Substitutions in a minibinder against a DUF6036 domain-containing protein

The target is a DUF6036 domain-containing protein from Mycobacteriales: MRRDQLEHAIRAACQIAGLTEVIIVGSQAILGTYTEDELPFYATRSAEVDVLPIADGSDEIARLADEIEGVAGEFSPFAELHGFNIDGVDLQTSALPEGWRGRLVKVQNPNTAAPSGEPQFIGWCLDKEDLCVAKLCALREKDQNFVDALITANLVDPRVITTRLTTVPEAHRPAAERAAHWLAHRTSSAGGG

The starting binder is: MSRKWLKPLAREVISLIRSGKVTVEAVRRFSEDEFVRVIYEASLEEGGFTPEEIRELYRILKA

The predicted pose of the binder on its target:
């Protein structure tokens, strides 16, 4: 995806949910830090922006996430018109390292504004290494390709990723241990090349 | 406040597109007023959507 599509997703999600700010997670949160011209191929493949609504309580978050998906999700009129979709998510299954909220990357500019030009909505994009932690805890083939591409391009620091893997919630500890093992073996293999 | 009409209206619009009653190419070309008139008339059997609700969806889709 492109940075302008992320900015579009921010303003659309905020309008759908009646919010002035949202959190951006998933692979396209990387566009908060880097433009598509700076990113390797495997970091730009997704056509989905994952949005976590900022609201009080898990029930309200889930309701707003469902509303976003209904209007702008994969099988929506928004997706048909624009060739990308916006998925509303919650954090029930996400493995995020301690302090992740304090590392969010702010995206706010005239392209994130309401149609009138005000307010300029805010997308809080996940930090690049925190995103890699979440991806490696999921550890699907596409998640491995995403993280490997970013490390190979020197866009993320694998030592920071390793340290933050130790700070995920206890419920995700087994996933973080598998992720750390993968990361260590990737580094050993890359050392040969 | 939740807009309980918004998700059902979005479902109706994508249903009209998939059934061929409205083409996606036509939706791309519509002005705000054209979108409101066409969707209002095409969705009469489903009922319950006001011109202002349809106009609000247009602004979201064209944001």

Every structure and binding outcome here comes from computation, and nothing has been measured.

Step 1 gives the binder phenylalanine in place of Arg3, tyrosine in place of Lys7 and tyrosine in place of Val13. On the target, Arg3 hydrogen-bonds to the backbone of Gln15 and Ile16, Lys7 forms a salt bridge with Asp66, and Val13 touches Pro77. Predicted binding is far weaker, with no reliable pose. Exchanging two charged contacts for bulky rings may be responsible, and the starting design remains the incumbent.

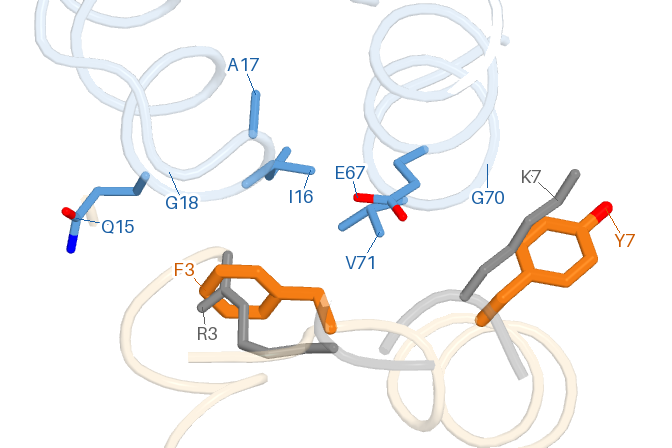
Binder Phe3 and Tyr7 near target Gln15, Ile16 and Glu67, with old side chains gray, new ones orange and target residues blue. These views use one predicted model apiece and draw its polar contacts as dashes; some don't hold up in repeat predictions, and the text doesn't count them.

Step 2 puts asparagine in place of Lys7, methionine in place of Ile60 and tyrosine in place of Ala63. Besides the Lys7 salt bridge, this involves Ile60's contact with target Ile16 and Ala63's backbone hydrogen bonds to target His8 and Arg11. Predicted binding is essentially unchanged, so the incumbent stays. Asn7 hydrogen-bonds to target Asp66, Met60 adds target Val71, and Tyr63 reaches target Pro115 but loses the His8 bond. Gains and losses may cancel.

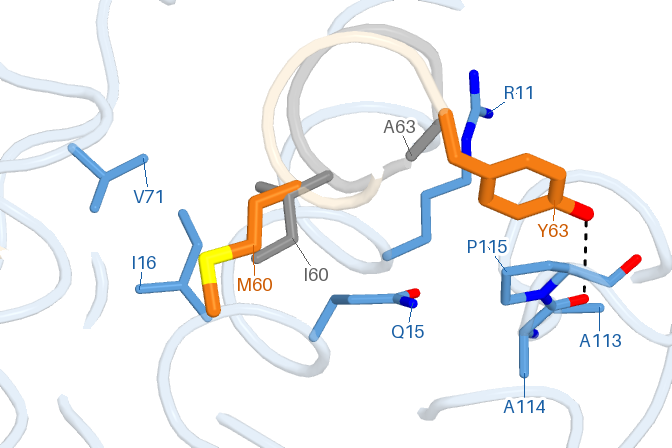
Binder Tyr63 and Met60 with target Arg11, Ile16, Val71 and Pro115.

Step 3 tries glutamate in place of Leu6, lysine in place of Leu57 and phenylalanine in place of Ala63. Leu6 lies against target Ile16 and Val71, Leu57 grazes that valine, and Ala63 bonds through its backbone. The variant has much weaker predicted binding and no dependable placement. Two charges beside a hydrophobic patch are a plausible cause.

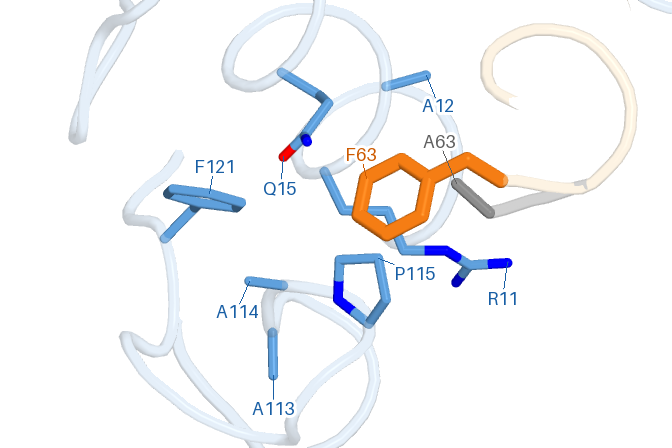
Binder Phe63 with target Arg11, Gln15 and Pro115.

Step 4 uses arginine in place of Lys7, the partner of target Asp66, and glutamate in place of Val24, which touches target Glu80. Predicted binding becomes far weaker, and the pose is uncertain. Arginine preserves the positive charge, so repulsion between binder Glu24 and target Glu80 is the simpler guess.

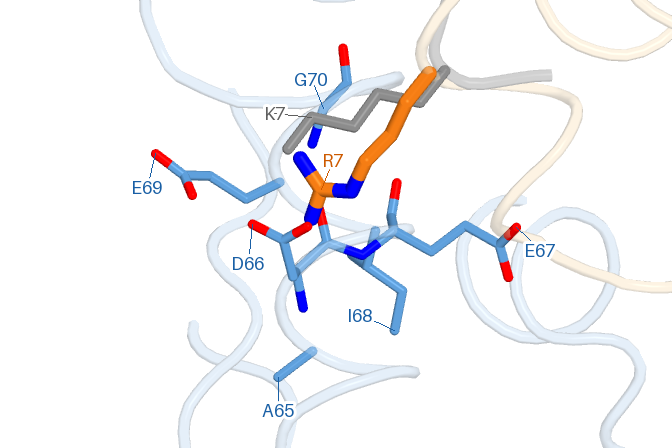
Binder Arg7, overlaid on the incumbent's pose, near target Asp66, Glu67 and Gly70.

Step 5 introduces leucine in place of Ile17, valine in place of Lys62 and isoleucine in place of Ala63. Ile17 only brushes target Glu80, Lys62 has no lasting contact, and Ala63 bonds to target His8 and Arg11. Predicted binding is stronger, and this becomes the incumbent. Leu17 settles against target Pro77 and Glu80, while Ile63 keeps the Arg11 bond and meets target Pro115. Val62 stays out of contact. The added nonpolar packing probably outweighs the loss of the His8 bond and of binder Arg28's bond to the target Glu80 backbone.

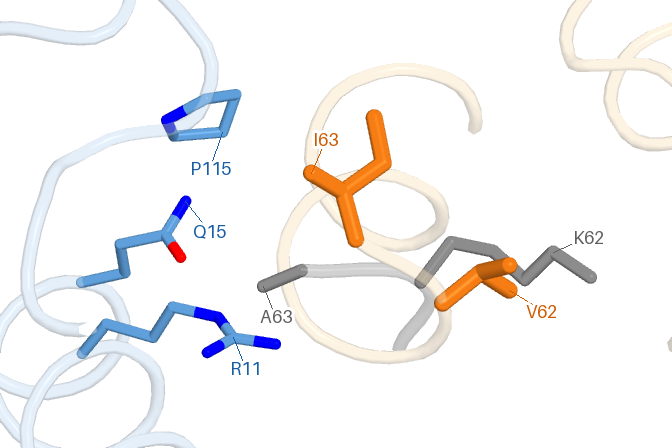
Binder Ile63 and Val62 with target Arg11, Gln15 and Pro115.

Step 6 has arginine in place of Ala10, glutamine in place of Arg59 and methionine in place of Ile60. On the target, Ala10 sits against Val71 and Pro77, Arg59 skims Gln15 and Pro115, and Ile60 contacts Gln15 and Ile16. The result is much weaker predicted binding, without a trustworthy pose. Met60 was tolerated in step 2, so suspicion falls on the long, charged Arg10 in a space that fits alanine.

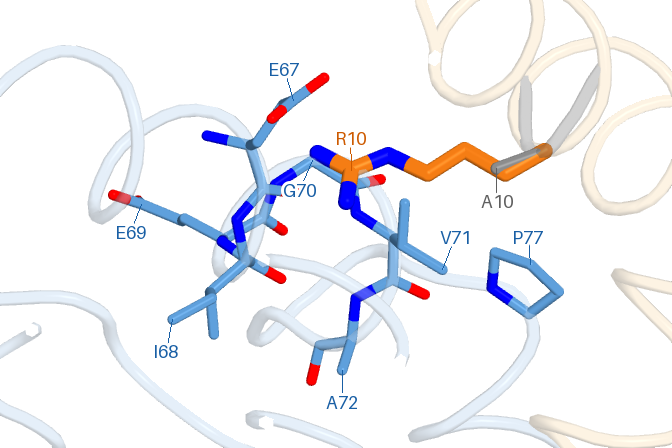
Binder Arg10, overlaid on the incumbent's pose, among target Gly70, Val71 and Pro77.

Step 7 pairs leucine in place of Ala10, beside target Val71 and Pro77, with methionine in place of Leu61. Leu61 nestles among target Pro77, Phe78 and Leu81, and its backbone bonds to target His82. Predicted binding is far weaker, and no clear pose emerges. Both new residues are hydrophobic, which suggests a problem of size or shape.

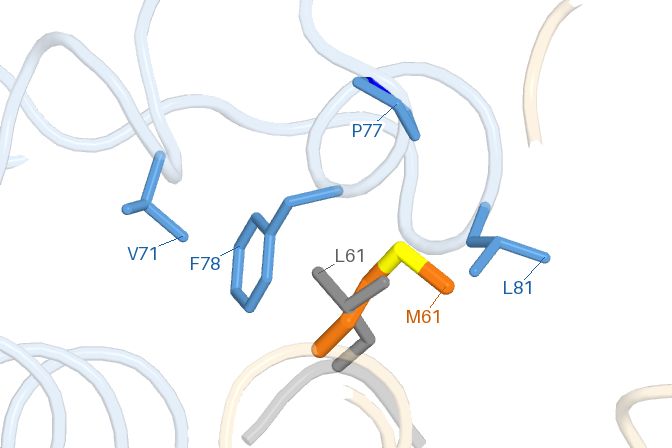
Binder Met61 with target Val71, Pro77, Phe78 and Leu81.

Step 8 restores isoleucine in place of Leu17, which touches target Pro77 and Glu80, and adds glutamate in place of Arg37, which has no stable target contact. The predictions show weaker binding. Ile17 loses Pro77 and hardly reaches Glu80, while Glu37 makes no steady contact. Leucine, branching farther from the backbone, seems to fit better, though the charge reversal could also matter.

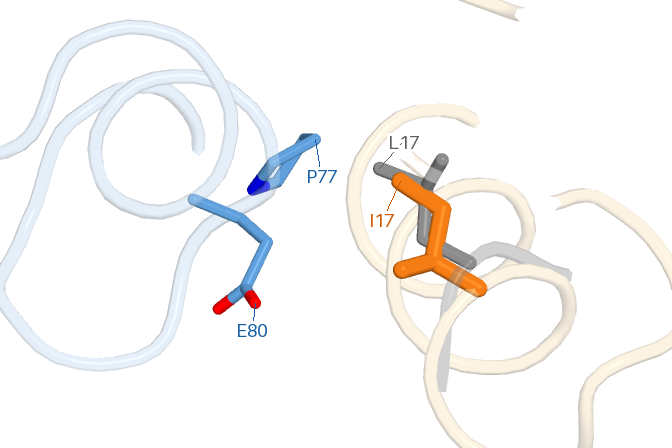
Binder Ile17 with target Pro77 and Glu80.

Step 9 combines glycine in place of Ser2, which grazes target Arg63 and Glu67, with leucine in place of Ala10 and methionine in place of Leu61, both beside target Pro77. Predicted binding is much weaker, with the placement unresolved. The pair repeated from step 7 probably suffices to explain this.

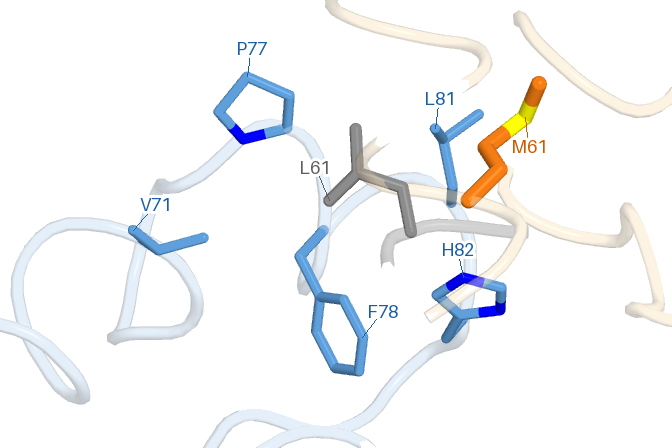
Binder Met61 with target Pro77, Phe78, Leu81 and His82.

Step 10 puts lysine in place of Arg3 and histidine in place of Leu17. Arg3 bonds to the backbone of target Gln15 and Ile16, and Leu17 rests on target Pro77 and Glu80. Far weaker binding is predicted. Both new side chains make only glancing contact, and binder Arg18 loses a salt bridge to target Glu80. Lysine lacks arginine's broad array of hydrogen-bond donors, and polar histidine may be a poor partner for the proline.

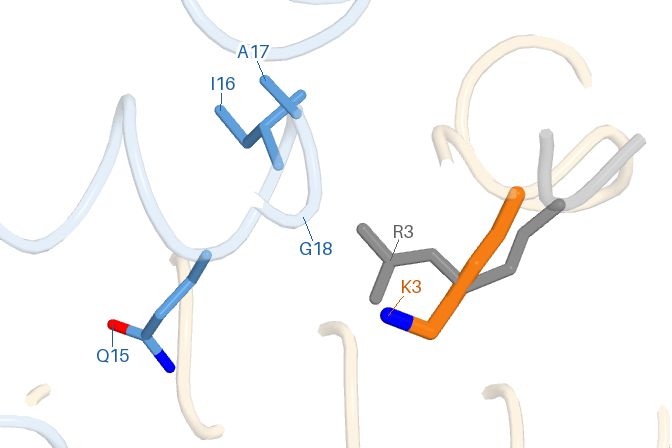
Binder Lys3 with target Gln15, Ile16, Ala17 and Gly18.

Step 11 tries leucine in place of Val13 and valine in place of Leu17, two residues that share target Pro77. Predicted binding comes out far weaker. Leu13 retains that contact, but Val17 no longer holds the target. Binder Ala10 also loses Pro77, and binder Ile14 and Arg18 lose target Glu80, although binder Arg28 regains its bond there. The shorter residue at 17, perhaps with extra bulk at 13, seems to unseat the first helix.

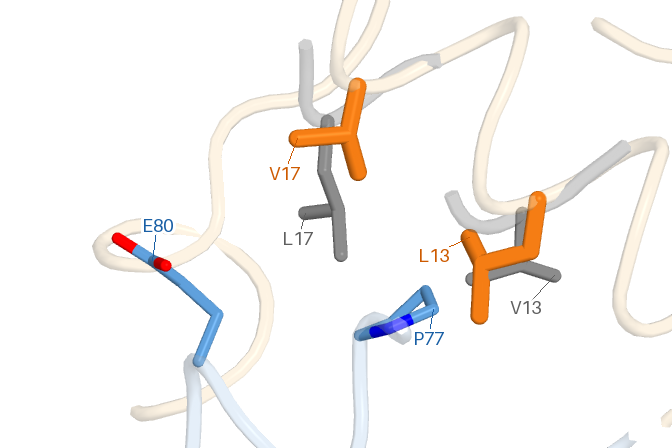
Binder Val17 and Leu13 with target Pro77 and Glu80.

Step 12 uses phenylalanine in place of Arg3, which bonds to the target backbone, and lysine in place of Ala10, which adjoins target Val71 and Pro77. Predicted binding is much weaker, and no pose is credible. Phenylalanine cannot supply arginine's hydrogen bonds, and lysine probably crowds a tight, nonpolar spot.

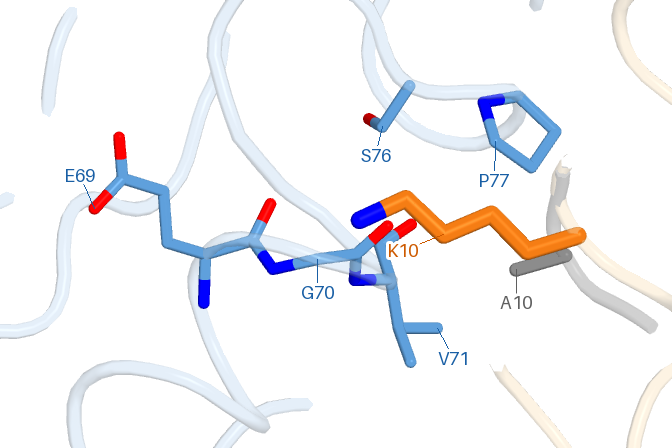
Binder Lys10, overlaid on the incumbent's pose, near target Gly70, Val71 and Pro77.

Step 13 introduces glutamine in place of Ile14 and proline in place of Leu61. On the target, Ile14 covers Ser76, Pro77 and Glu80, and Leu61 contacts Pro77, Phe78, Leu81 and His82. The change leaves predicted binding far weaker. Gln14 trades Glu80 for target Phe75. Pro61 moves to target His8, Arg11, Ala12 and Gln15, while binder Val62 takes up target Ile16, Val71 and Phe78. Proline likely disrupts the last helix and rearranges its packing.

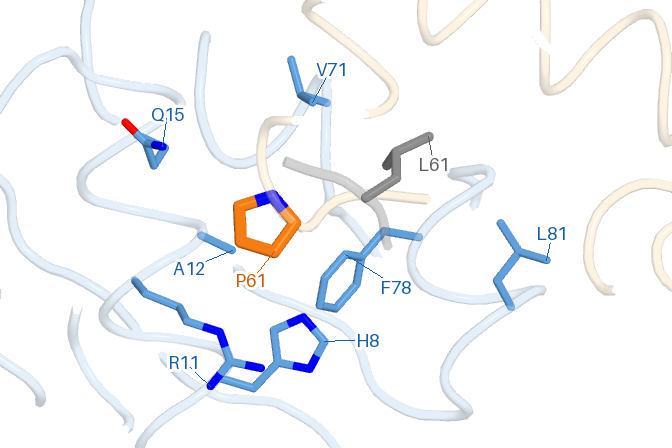
Binder Pro61 with target His8, Arg11, Ala12, Gln15 and Phe78.

Step 14 has isoleucine in place of Val13, against target Pro77, and glycine in place of Arg28, which bonds to the backbone of target Leu81. Binding is predicted to be weaker. Ile13 still touches Pro77, but Gly28 has no lasting contact. The lost bond and glycine's tendency to loosen helices are likely contributors.

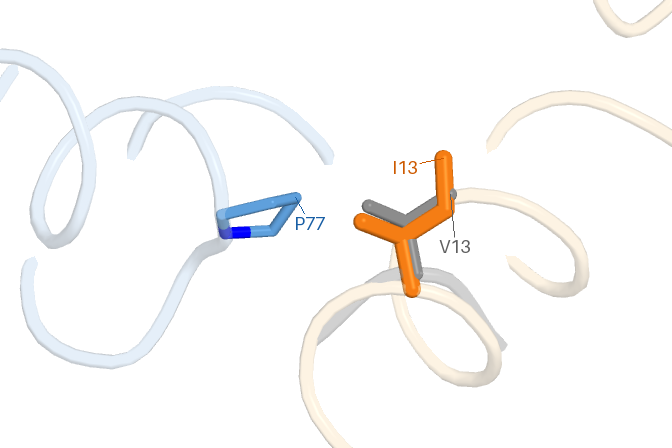
Binder Ile13 with target Pro77.

Step 15 puts phenylalanine in place of Trp5, which has no steady target contact, and tyrosine in place of Leu57, which brushes target Val71. Stronger binding is predicted, making this the incumbent. Phe5 stays out of contact, and Tyr57 only skims target Val71 and Pro77. Binder Ile14 trades target Glu80 for Phe75, and binder Arg28 now leans on target Leu81, while binder Arg3 and Ala10 loosen their hold. These contacts do not clearly explain the gain.

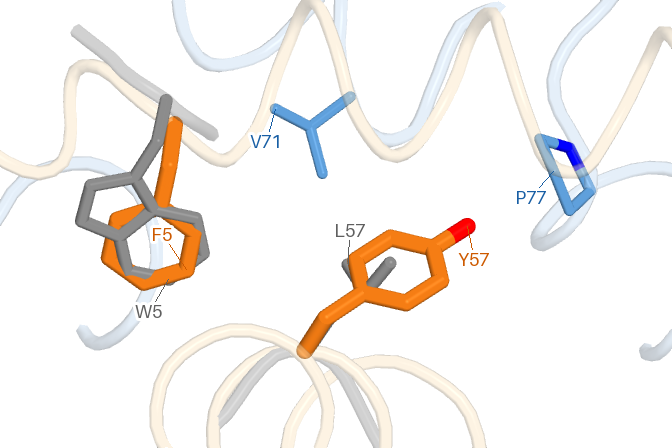
Binder Tyr57 and Phe5 with target Val71 and Pro77.

Step 16 tries lysine in place of Leu17, tyrosine in place of Ile60 and valine in place of Ile63. On the target, Leu17 touches Pro77, Ile60 meets Gln15 and Ile16, and Ile63 holds Arg11 and Pro115. Predicted binding is far weaker. Lys17 forms a salt bridge with target Glu80 but leaves Pro77, Tyr60 keeps the same partners, and Val63 shifts from Pro115 toward target His8, Ala12 and Gln15. The salt bridge apparently cannot repay the lost packing.

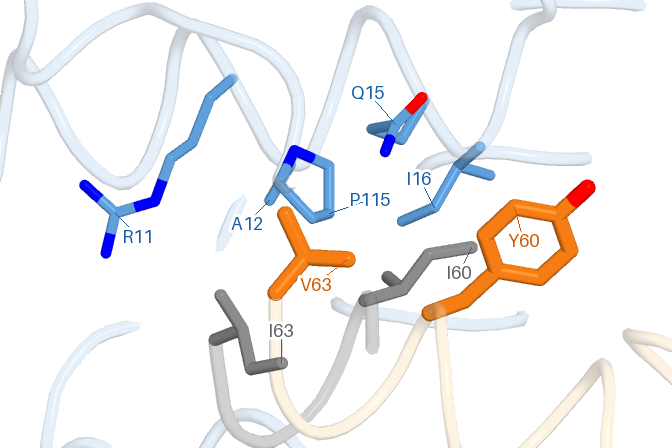
Binder Val63 and Tyr60 with target Arg11, Gln15, Ile16 and Pro115.

Step 17 uses valine in place of Ala10, now lightly touching target Gly70, Val71 and Pro77, and tyrosine in place of Leu61, set among target Pro77, Phe78 and Leu81. Much weaker predicted binding follows, with no reliable pose. Either larger side chain could crowd the interface.

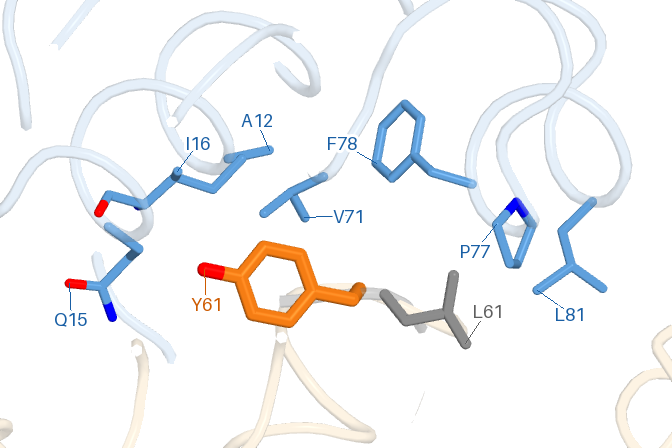
Binder Tyr61 with target Val71, Pro77, Phe78 and Leu81.

The best design carries the substitutions from steps 5 and 15, with a confidently modelled interface and stronger predicted binding than the start: MSRKFLKPLAREVISLLRSGKVTVEAVRRFSEDEFVRVIYEASLEEGGFTPEEIREYYRILVI

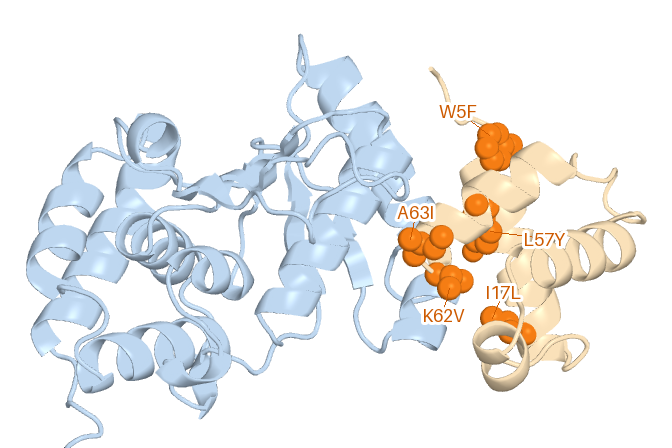
The final complex, with the target pale blue, the binder pale orange and side chains that differ from the start as orange spheres.

The predictions favor closely fitted hydrophobic side chains around target Pro77, Phe78 and Leu81, supplied by binder Val13, Ile14, Leu17, Val24, Val27 and Leu61. Binder Leu6 and Ile60 cover target Ile16, and binder Ile63 reaches target Pro115. Polar contacts complete the site: binder Arg3 and Arg28 bond to the backbone of target Gln15 and Leu81, and binder Lys7 pairs with target Asp66, where asparagine also appears acceptable. Binder Phe5 and Tyr57 help as a pair, for unclear reasons.

The predictions also favor keeping alanine at binder position 10 and leucine at 17 and 61, since every variant replacing one of them fares worse, although none of those substitutions is tested alone. They argue against charges on the hydrophobic patches, an acidic residue beside target Glu80, proline or glycine at helical contact positions, and giving up nonpolar packing for a salt bridge.